# Mutating a minibinder against a DUF952 protein

The target is a DUF952 domain-containing protein from a Saprospirales bacterium.

Target sequence: MNIIYHIVAVSSWEEQVELPNYIHASLDQEGFIHTSRAAQIAGVLDRYYSGINDLLKLTIDTDLLDATSTLKEELAESIGEIFPHVYGPINKSAIVSIEKIR

Starting binder sequence: MIDYSKMSYEDRLKFYRIEMNPYAQRQKDLEELLANPDTSPEQRAQAEKTLAKLRATAARMFELLGVDAEDVIRLAQ

Here is the predicted structure of the unmutated complex.
Amino acid sequence: MNIIYHIVAVSSWEEQVELPNYIHASLDQEGFIHTSRAAQIAGVLDRYYSGINDLLKLTIDTDLLDATSTLKEELAESIGEIFPHVYGPINKSAIVSIEKIR
Amino acid sequence: MIDYSKMSYEDRLKFYRIEMNPYAQRQKDLEELLANPDTSPEQRAQAEKTLAKLRATAARMFELLGVDAEDVIRLAQ
Repeated sequence: MNIIYHIVAVSSWEEQVELPNYIHASLDQEGFIHTSRAAQIAGVLDRYYSGINDLLKLTIDTDLLDATSTLKEELAESIGEIFPHVYGPINKSAIVSIEKIR
Repeated sequence: MIDYSKMSYEDRLKFYRIEMNPYAQRQKDLEELLANPDTSPEQRAQAEKTLAKLRATAARMFELLGVDAEDVIRLAQ
């Protein structure tokens, strides 16, 4: 089982509650959705979401991603770490937990 | 594809603050990488490509959201 996480605004999640797939602006703009391993979440919150509240943590089981998406492990040059990137939408059946993280 | 035309101006401002913050921070980090003389030629070339893409993305998002720069600054307090 391969677990990854995604940080999203409560308001952005709520706009998609009726949809079978989760999409993010980065999918259109960068071609993939940014995700993280468990150990990377604190750094993501500190670096990219400092002072920002009303955030959800989506727990994603990559074994449940359907065939429309491909998971790639890619280097984030800015910080020298390898992050999981989801090339495609995330079927909501792969989102196994939703937690308000702040 | 997100349809920004369905969002109120206030929601577009909130979206900008939340979603553009990571782009701004990534740009700063890449600018620091490019300023570092120890950065290898390979890292430098890749960082330049990524920085150009991020700047283009930020400009495109700013245009799509149609928010005033002064209002964005006010949100940052």

Every structure and binding effect described here is computed, not measured.

## Step 1: T to I at position 50

With T to I at position 50 in place, the binder is predicted to bind far worse. T50, on its second helix, hydrogen-bonds to target E77, while the mutant cannot be placed reliably. Isoleucine has no hydroxyl to offer that carboxylate, which may explain the loss.

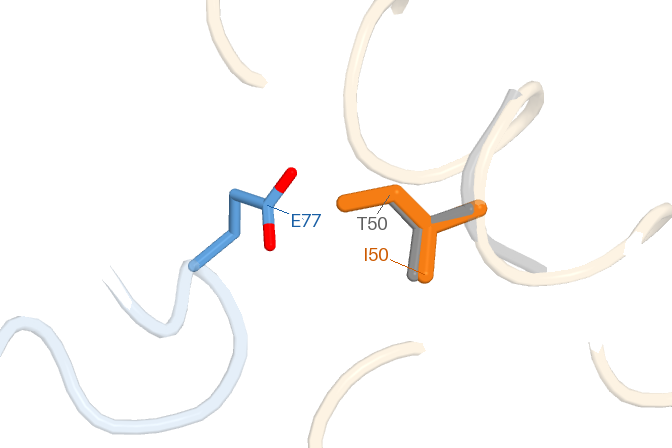
T to I at position 50 near target E77, with the variant laid onto the earlier pose, the old side chain gray, the new orange and the target blue. These views use one predicted model apiece and draw its polar contacts as dashes; only those that persist from model to model count as bonds in the text.

## Step 2: R to Q at position 17, N to Y at position 21

My read on this pair is a large loss in predicted affinity. On the binder's first helix, R17 hydrogen-bonds to the backbone of target G51, and N21 to that of target Y48 while resting against I52. The mutant's placement is uncertain. Backbone bonds demand precise reach, so either mutation could be responsible.

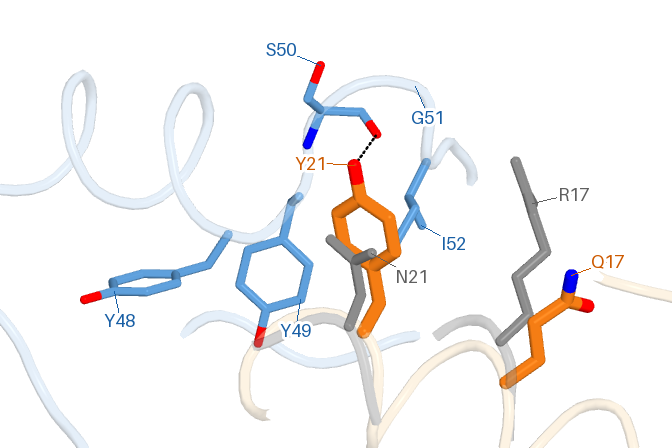
R to Q at position 17 and N to Y at position 21, beside target Y48 through I52.

## Step 3: L to I at position 30, R to L at position 60

At a glance, these two mutations seem to hurt predicted binding badly. Binder L30 lies against target E77 and S78, and binder R60 hydrogen-bonds to target Q29. Leucine cannot make that bond and isoleucine branches differently, but without a dependable mutant pose I cannot apportion blame.

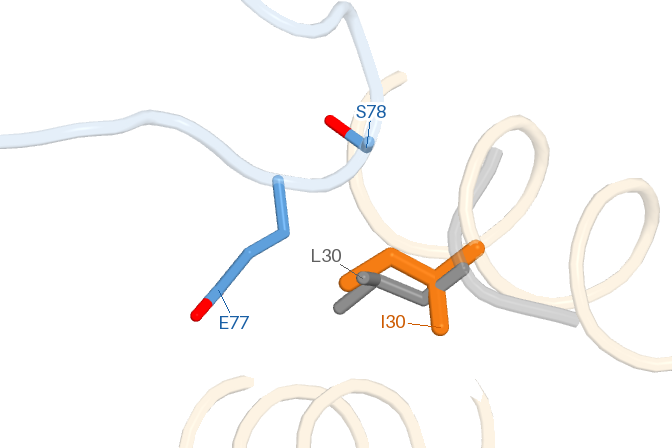
L to I at position 30, beside target E77 and S78.

## Step 4: D to T at position 29

Once D to T at position 29 is made, the modelled interaction is severely undermined. D29, on the binder's first helix, forms a salt bridge with target R47 and touches S78. No convincing complex emerges with threonine, which is uncharged and less suited to a helix. The starting design remains the incumbent.

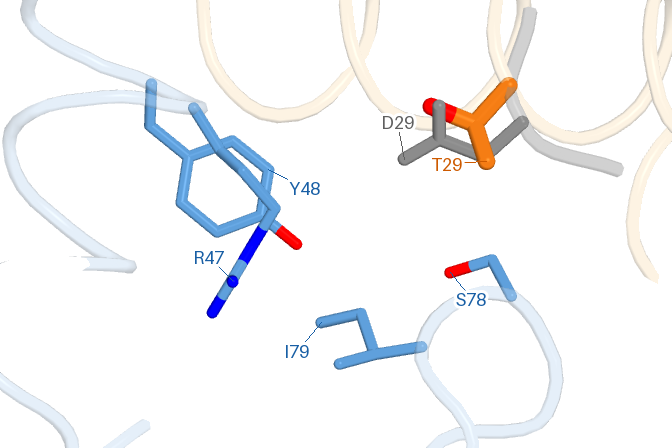
D to T at position 29, among target R47, Y48, S78 and I79.

## Step 5: Q to V at position 25, R to N at position 60

With both mutations in place, the binder is predicted to bind better. Its V25 sits against target R47 and Y48 as the glutamine did, and its N60 keeps the hydrogen bond to target Q29. Binder E19 gains a bond to the backbone of target A9, while binder D29 loses its salt bridge.

A compact nonpolar side chain may suit the ring of target Y48, though this step cannot separate the mutations. Both carry forward in the new incumbent.

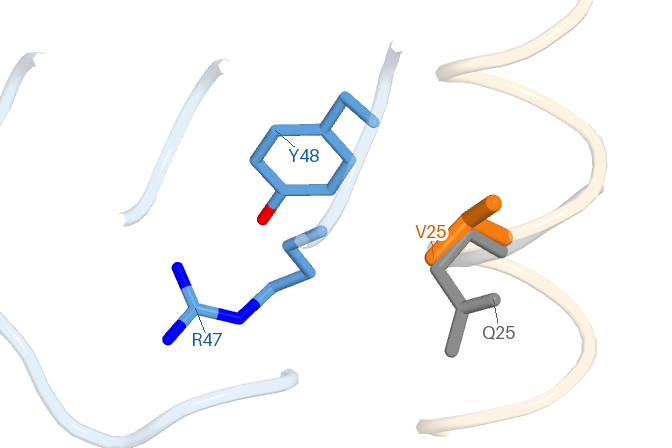
Q to V at position 25, beside target R47 and Y48.

## Step 6: L to R at position 54

I read L to R at position 54 as a steep drop in predicted affinity. L54, on the binder's second helix, only grazes target E30. Arginine could in principle pair with that acid, but the mutant finds no trustworthy pose. So faint a contact does not explain the result.

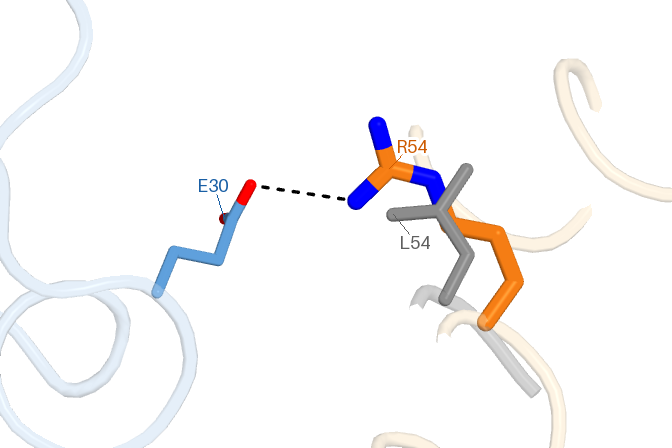
L to R at position 54, near target E30.

## Step 7: F to L at position 15

On a quick look, F to L at position 15 seems to help predicted binding. The phenylalanine, on the first helix, merely brushes target S12 and A25, whereas leucine settles against S12. The binder's N-terminal loop also engages further, with I2 meeting target E15 and Q16, and M7 meeting target E15. Perhaps the smaller side chain lets this end sit closer.

In exchange, binder E19 loses its bond to target A9, V25 its contact with target R47, and R26 its salt bridge to target E30. L15 joins V25 and N60 in the incumbent.

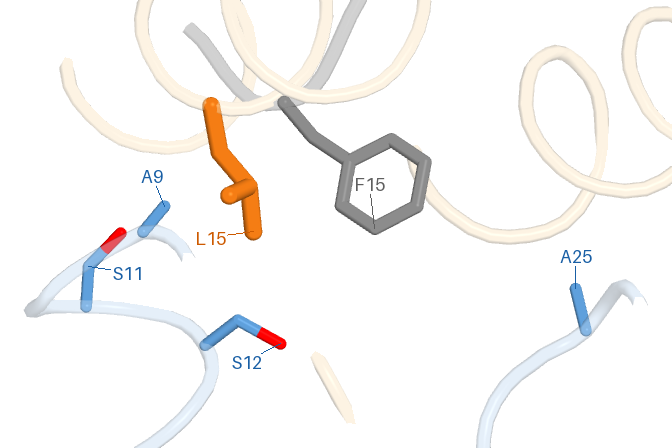
F to L at position 15, among target A9, S11, S12 and A25.

## Step 8: M to F at position 1, R to V at position 26

Once these mutations are made, the computed interaction is much weaker. Binder position 1 only skims the target with either side chain. Binder R26, however, lies against target H34 and Y48, and valine scarcely reaches Y48. I suspect that lost reach, although neither mutation is tested alone.

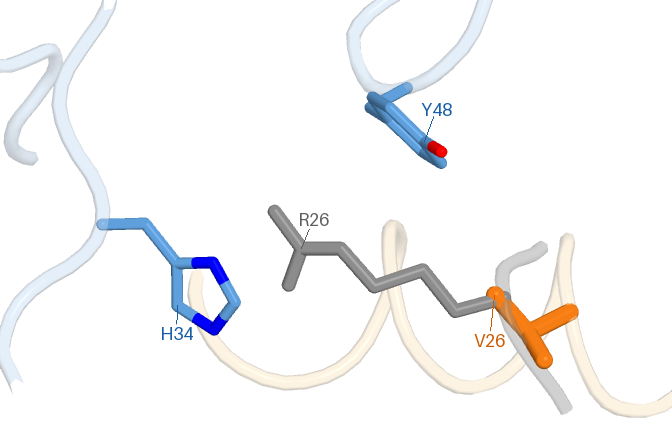
R to V at position 26, beside target H34 and Y48.

## Step 9: M to F at position 1, I to F at position 18

With these two phenylalanines, the binder is expected to bind far worse. Its F1 again hardly engages. Its I18 rests on target A9 and I52, and F18 extends that footprint to target I7, V8, Y49 and L55. The ring may be too bulky to seat well, but F1 is shared with the previous step and could contribute to both losses.

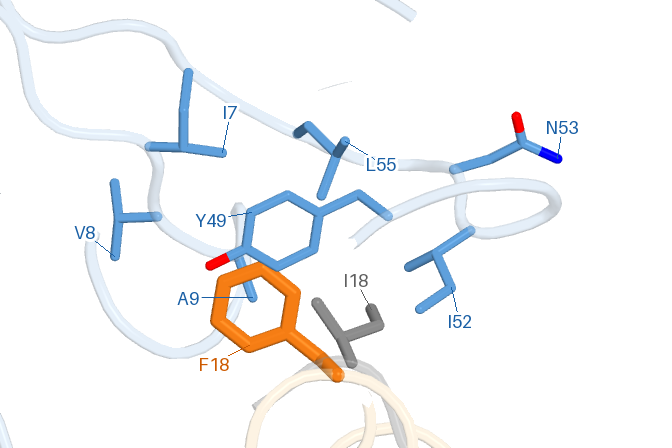
I to F at position 18, among target I7, V8, A9, Y49, I52, N53 and L55.

## Step 10: R to H at position 26, L to K at position 30

My reading of this pair is a large predicted loss of affinity. Binder H26 keeps contact with target Y48 and hydrogen-bonds to it, but gives up target H34. Binder K30 finds no lasting partner where leucine leaned on target S78. The new bond apparently cannot make up for the lost packing.

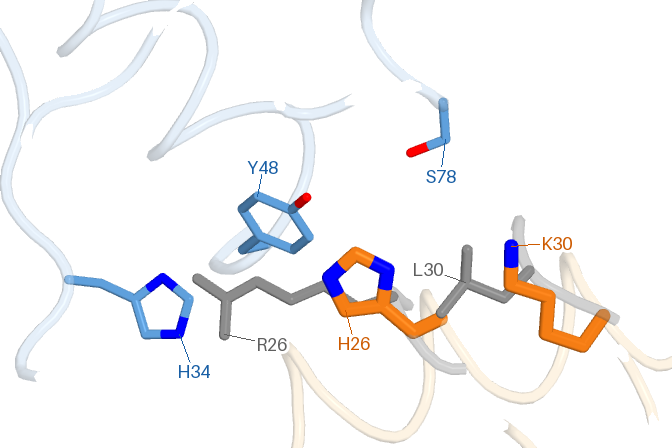
R to H at position 26 and L to K at position 30, with target H34, Y48 and S78.

## Step 11: I to F at position 2

In brief, I to F at position 2 seems to hurt modelled binding greatly. In the binder's loop, I2 nestles against target E15, Q16 and I23. Phenylalanine loses E15, as does binder M7, and binder L15 leaves target S12. The ring plausibly unsettles the arrangement gained in step 7.

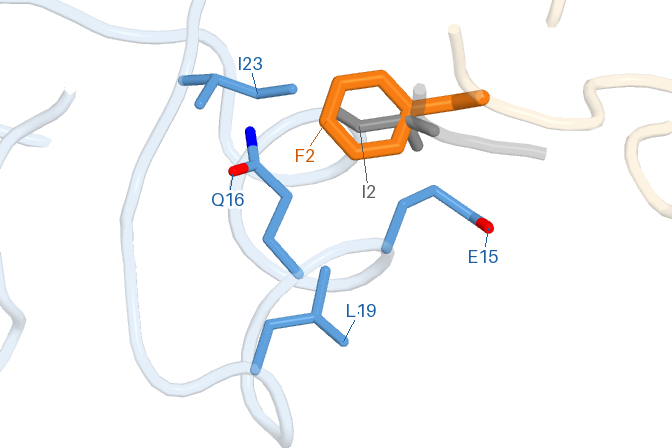
I to F at position 2, among target E15, Q16, L19 and I23.

## Step 12: A to D at position 56

Once A to D at position 56 is made, the predicted interaction is weakened, though less drastically than in the previous step. The alanine, on the second helix, fits against target Q29, which aspartate hardly contacts. An acid may be unwelcome near target D28 and E30, and aspartate is also a poorer helix former.

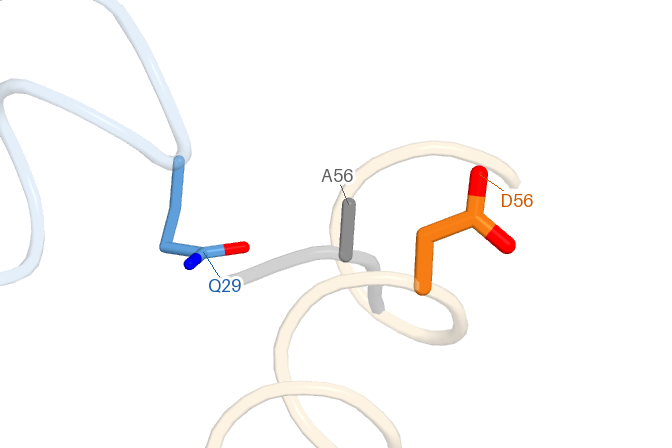
A to D at position 56, beside target Q29.

## Step 13: D to S at position 29

With D to S at position 29 in place, predicted binding is far worse. Binder D29 rests on target S78, and serine nearly loses that contact. The incumbent already lacks the salt bridge to target R47, so aspartate's reach or general charge may be what both serine and threonine fail to supply.

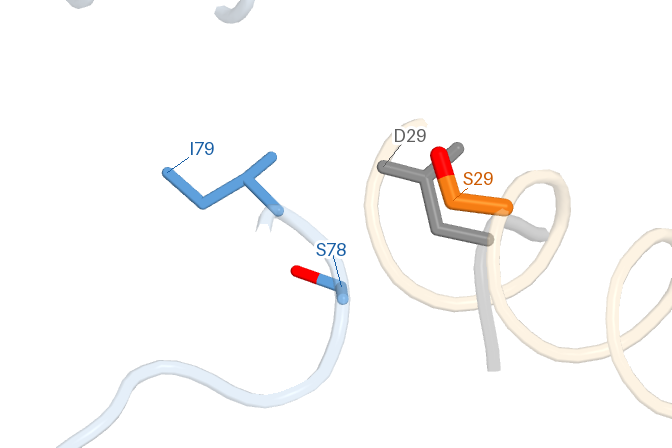
D to S at position 29, beside target S78 and I79.

## Step 14: V to Q at position 25

My read on V to Q at position 25 is a large loss in computed affinity. The restored glutamine touches target R47 as well as Y48, and the salt bridges of binder R26 and D29 return. Yet binder I2, L15 and R26 lose their packing against target E15, S12 and H34, respectively. This reversion isolates position 25 and suggests that valine contributes to the gain in step 5.

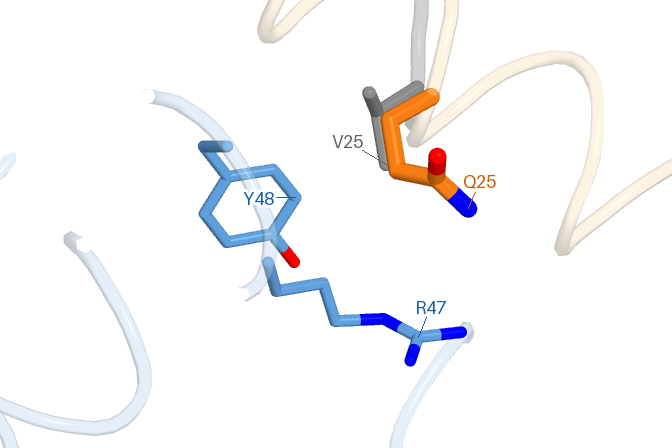
V to Q at position 25, beside target R47 and Y48.

## Step 15: Y to F at position 23

On a quick pass, Y to F at position 23 seems very damaging to predicted binding. Y23, on the binder's first helix, touches and hydrogen-bonds to target E30. Without the hydroxyl, the ring lies against target H24 and S26 instead, and binder T57 also loses its bond to target E30. The hydroxyl probably anchors a small polar network.

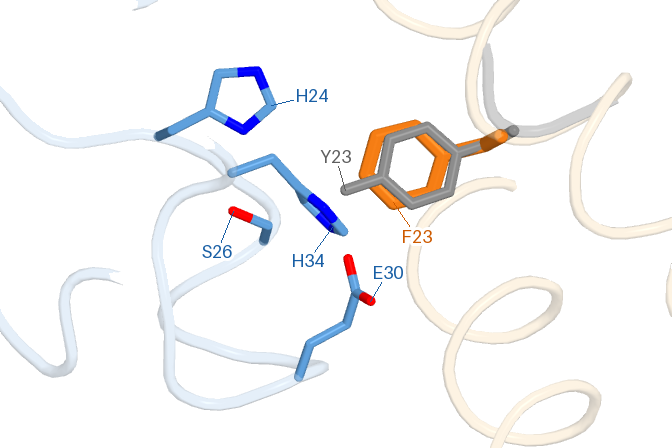
Y to F at position 23, among target H24, S26, E30 and H34.

## Step 16: I to E at position 18, A to H at position 56

Once this pair is introduced, the modelled interaction is sharply undermined. Binder E18 keeps target A9 and hydrogen-bonds to S11, but abandons the nonpolar I52. Binder H56 makes only glancing contact with target Q29. Both positions lose close packing, and either could account for the drop.

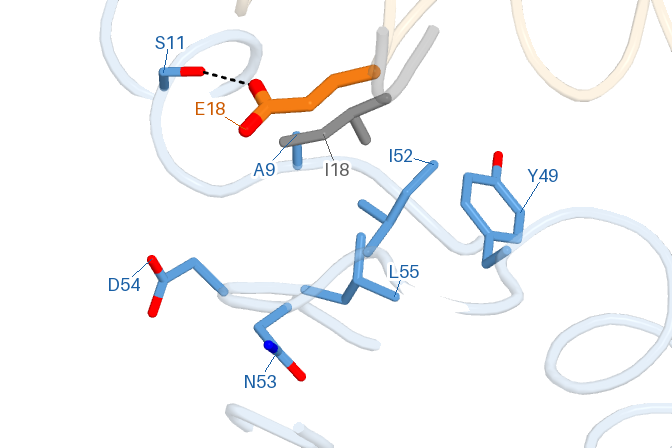
I to E at position 18, among target A9, S11, Y49 and I52 through L55.

## Step 17: L to Q at position 15, Q to E at position 46

With these mutations in place, the binder is predicted to bind far worse. Its Q15 trades packing against target S12 for a hydrogen bond to S11. Its E46 loses hold of target E77, plausibly through charge repulsion. The whole pose shifts and the binder's N-terminal loop sheds contacts, so the cause is hard to localize.

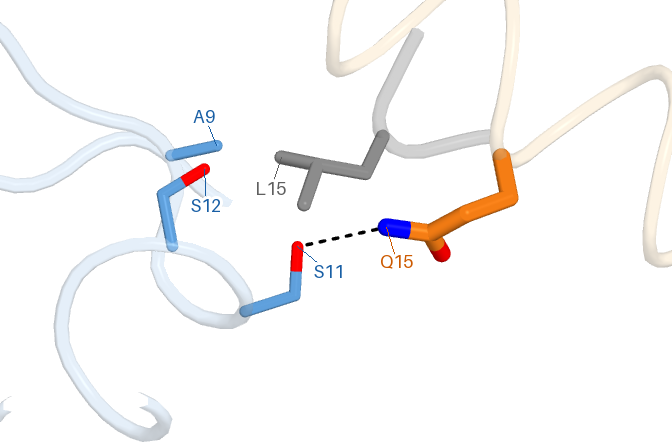
L to Q at position 15, beside target A9, S11 and S12.

## Step 18: I to P at position 18, L to G at position 30

I read this pair as a heavy loss in predicted affinity. Binder I18 ordinarily covers target A9 and I52, and binder L30 meets target S78. The mutant has no reliable placement. Proline and glycine remove that bulk, and both could destabilize the first helix.

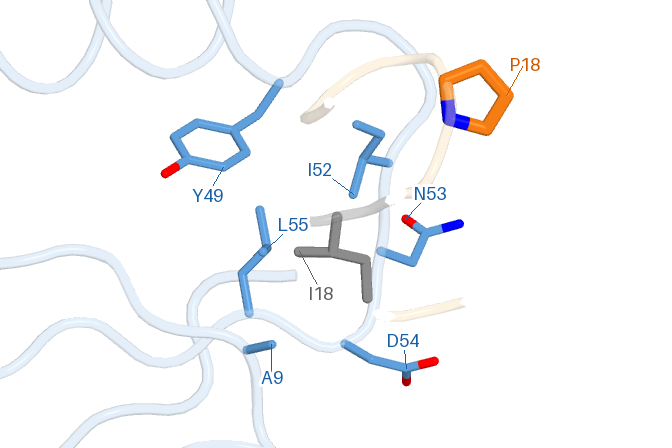
I to P at position 18, with the variant laid onto the earlier pose near target A9, Y49 and I52 through L55.

## The final design and what the target wants

The best design is the incumbent from step 7, carrying F to L at position 15, Q to V at position 25 and R to N at position 60. It is predicted to bind far better than the start, with a confidently modelled interface.

Final binder sequence: MIDYSKMSYEDRLKLYRIEMNPYAVRQKDLEELLANPDTSPEQRAQAEKTLAKLRATAANMFELLGVDAEDVIRLAQ

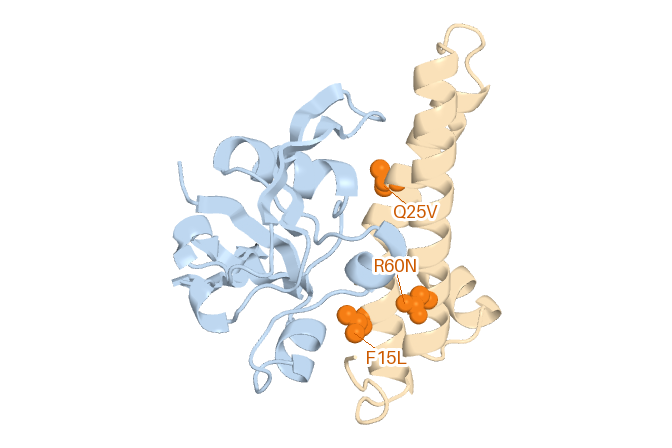
The final complex, with the target pale blue, the binder pale orange and the side chains that differ from the start as orange spheres.

The predictions favor an interface carried by the binder's first helix, with modest aliphatic side chains: L15 against target S12 and V25 against target Y48. They also favor tyrosine at position 23, bonding to target E30, and aspartate at 29, beside target S78. Binder I18 on target A9 and I52, R26 on target H34 and Y48, L30 on target S78, and the backbone-binding R17 and N21 look worth keeping, although these are only mutated in pairs.

Around that helix, the predictions favor the binder's I2 against target E15, Q16 and I23, a small A56 against target Q29, and retention of T50 and L54, whose value the final contacts do not explain.

They disfavor phenylalanine at binder positions 2 and 15, and probably also new acids near the target's acidic residues and helix breakers in the first helix. Extra polar contacts are a poor guide: the salt bridge from binder R26 to target E30 returns in several variants that are all predicted to bind worse.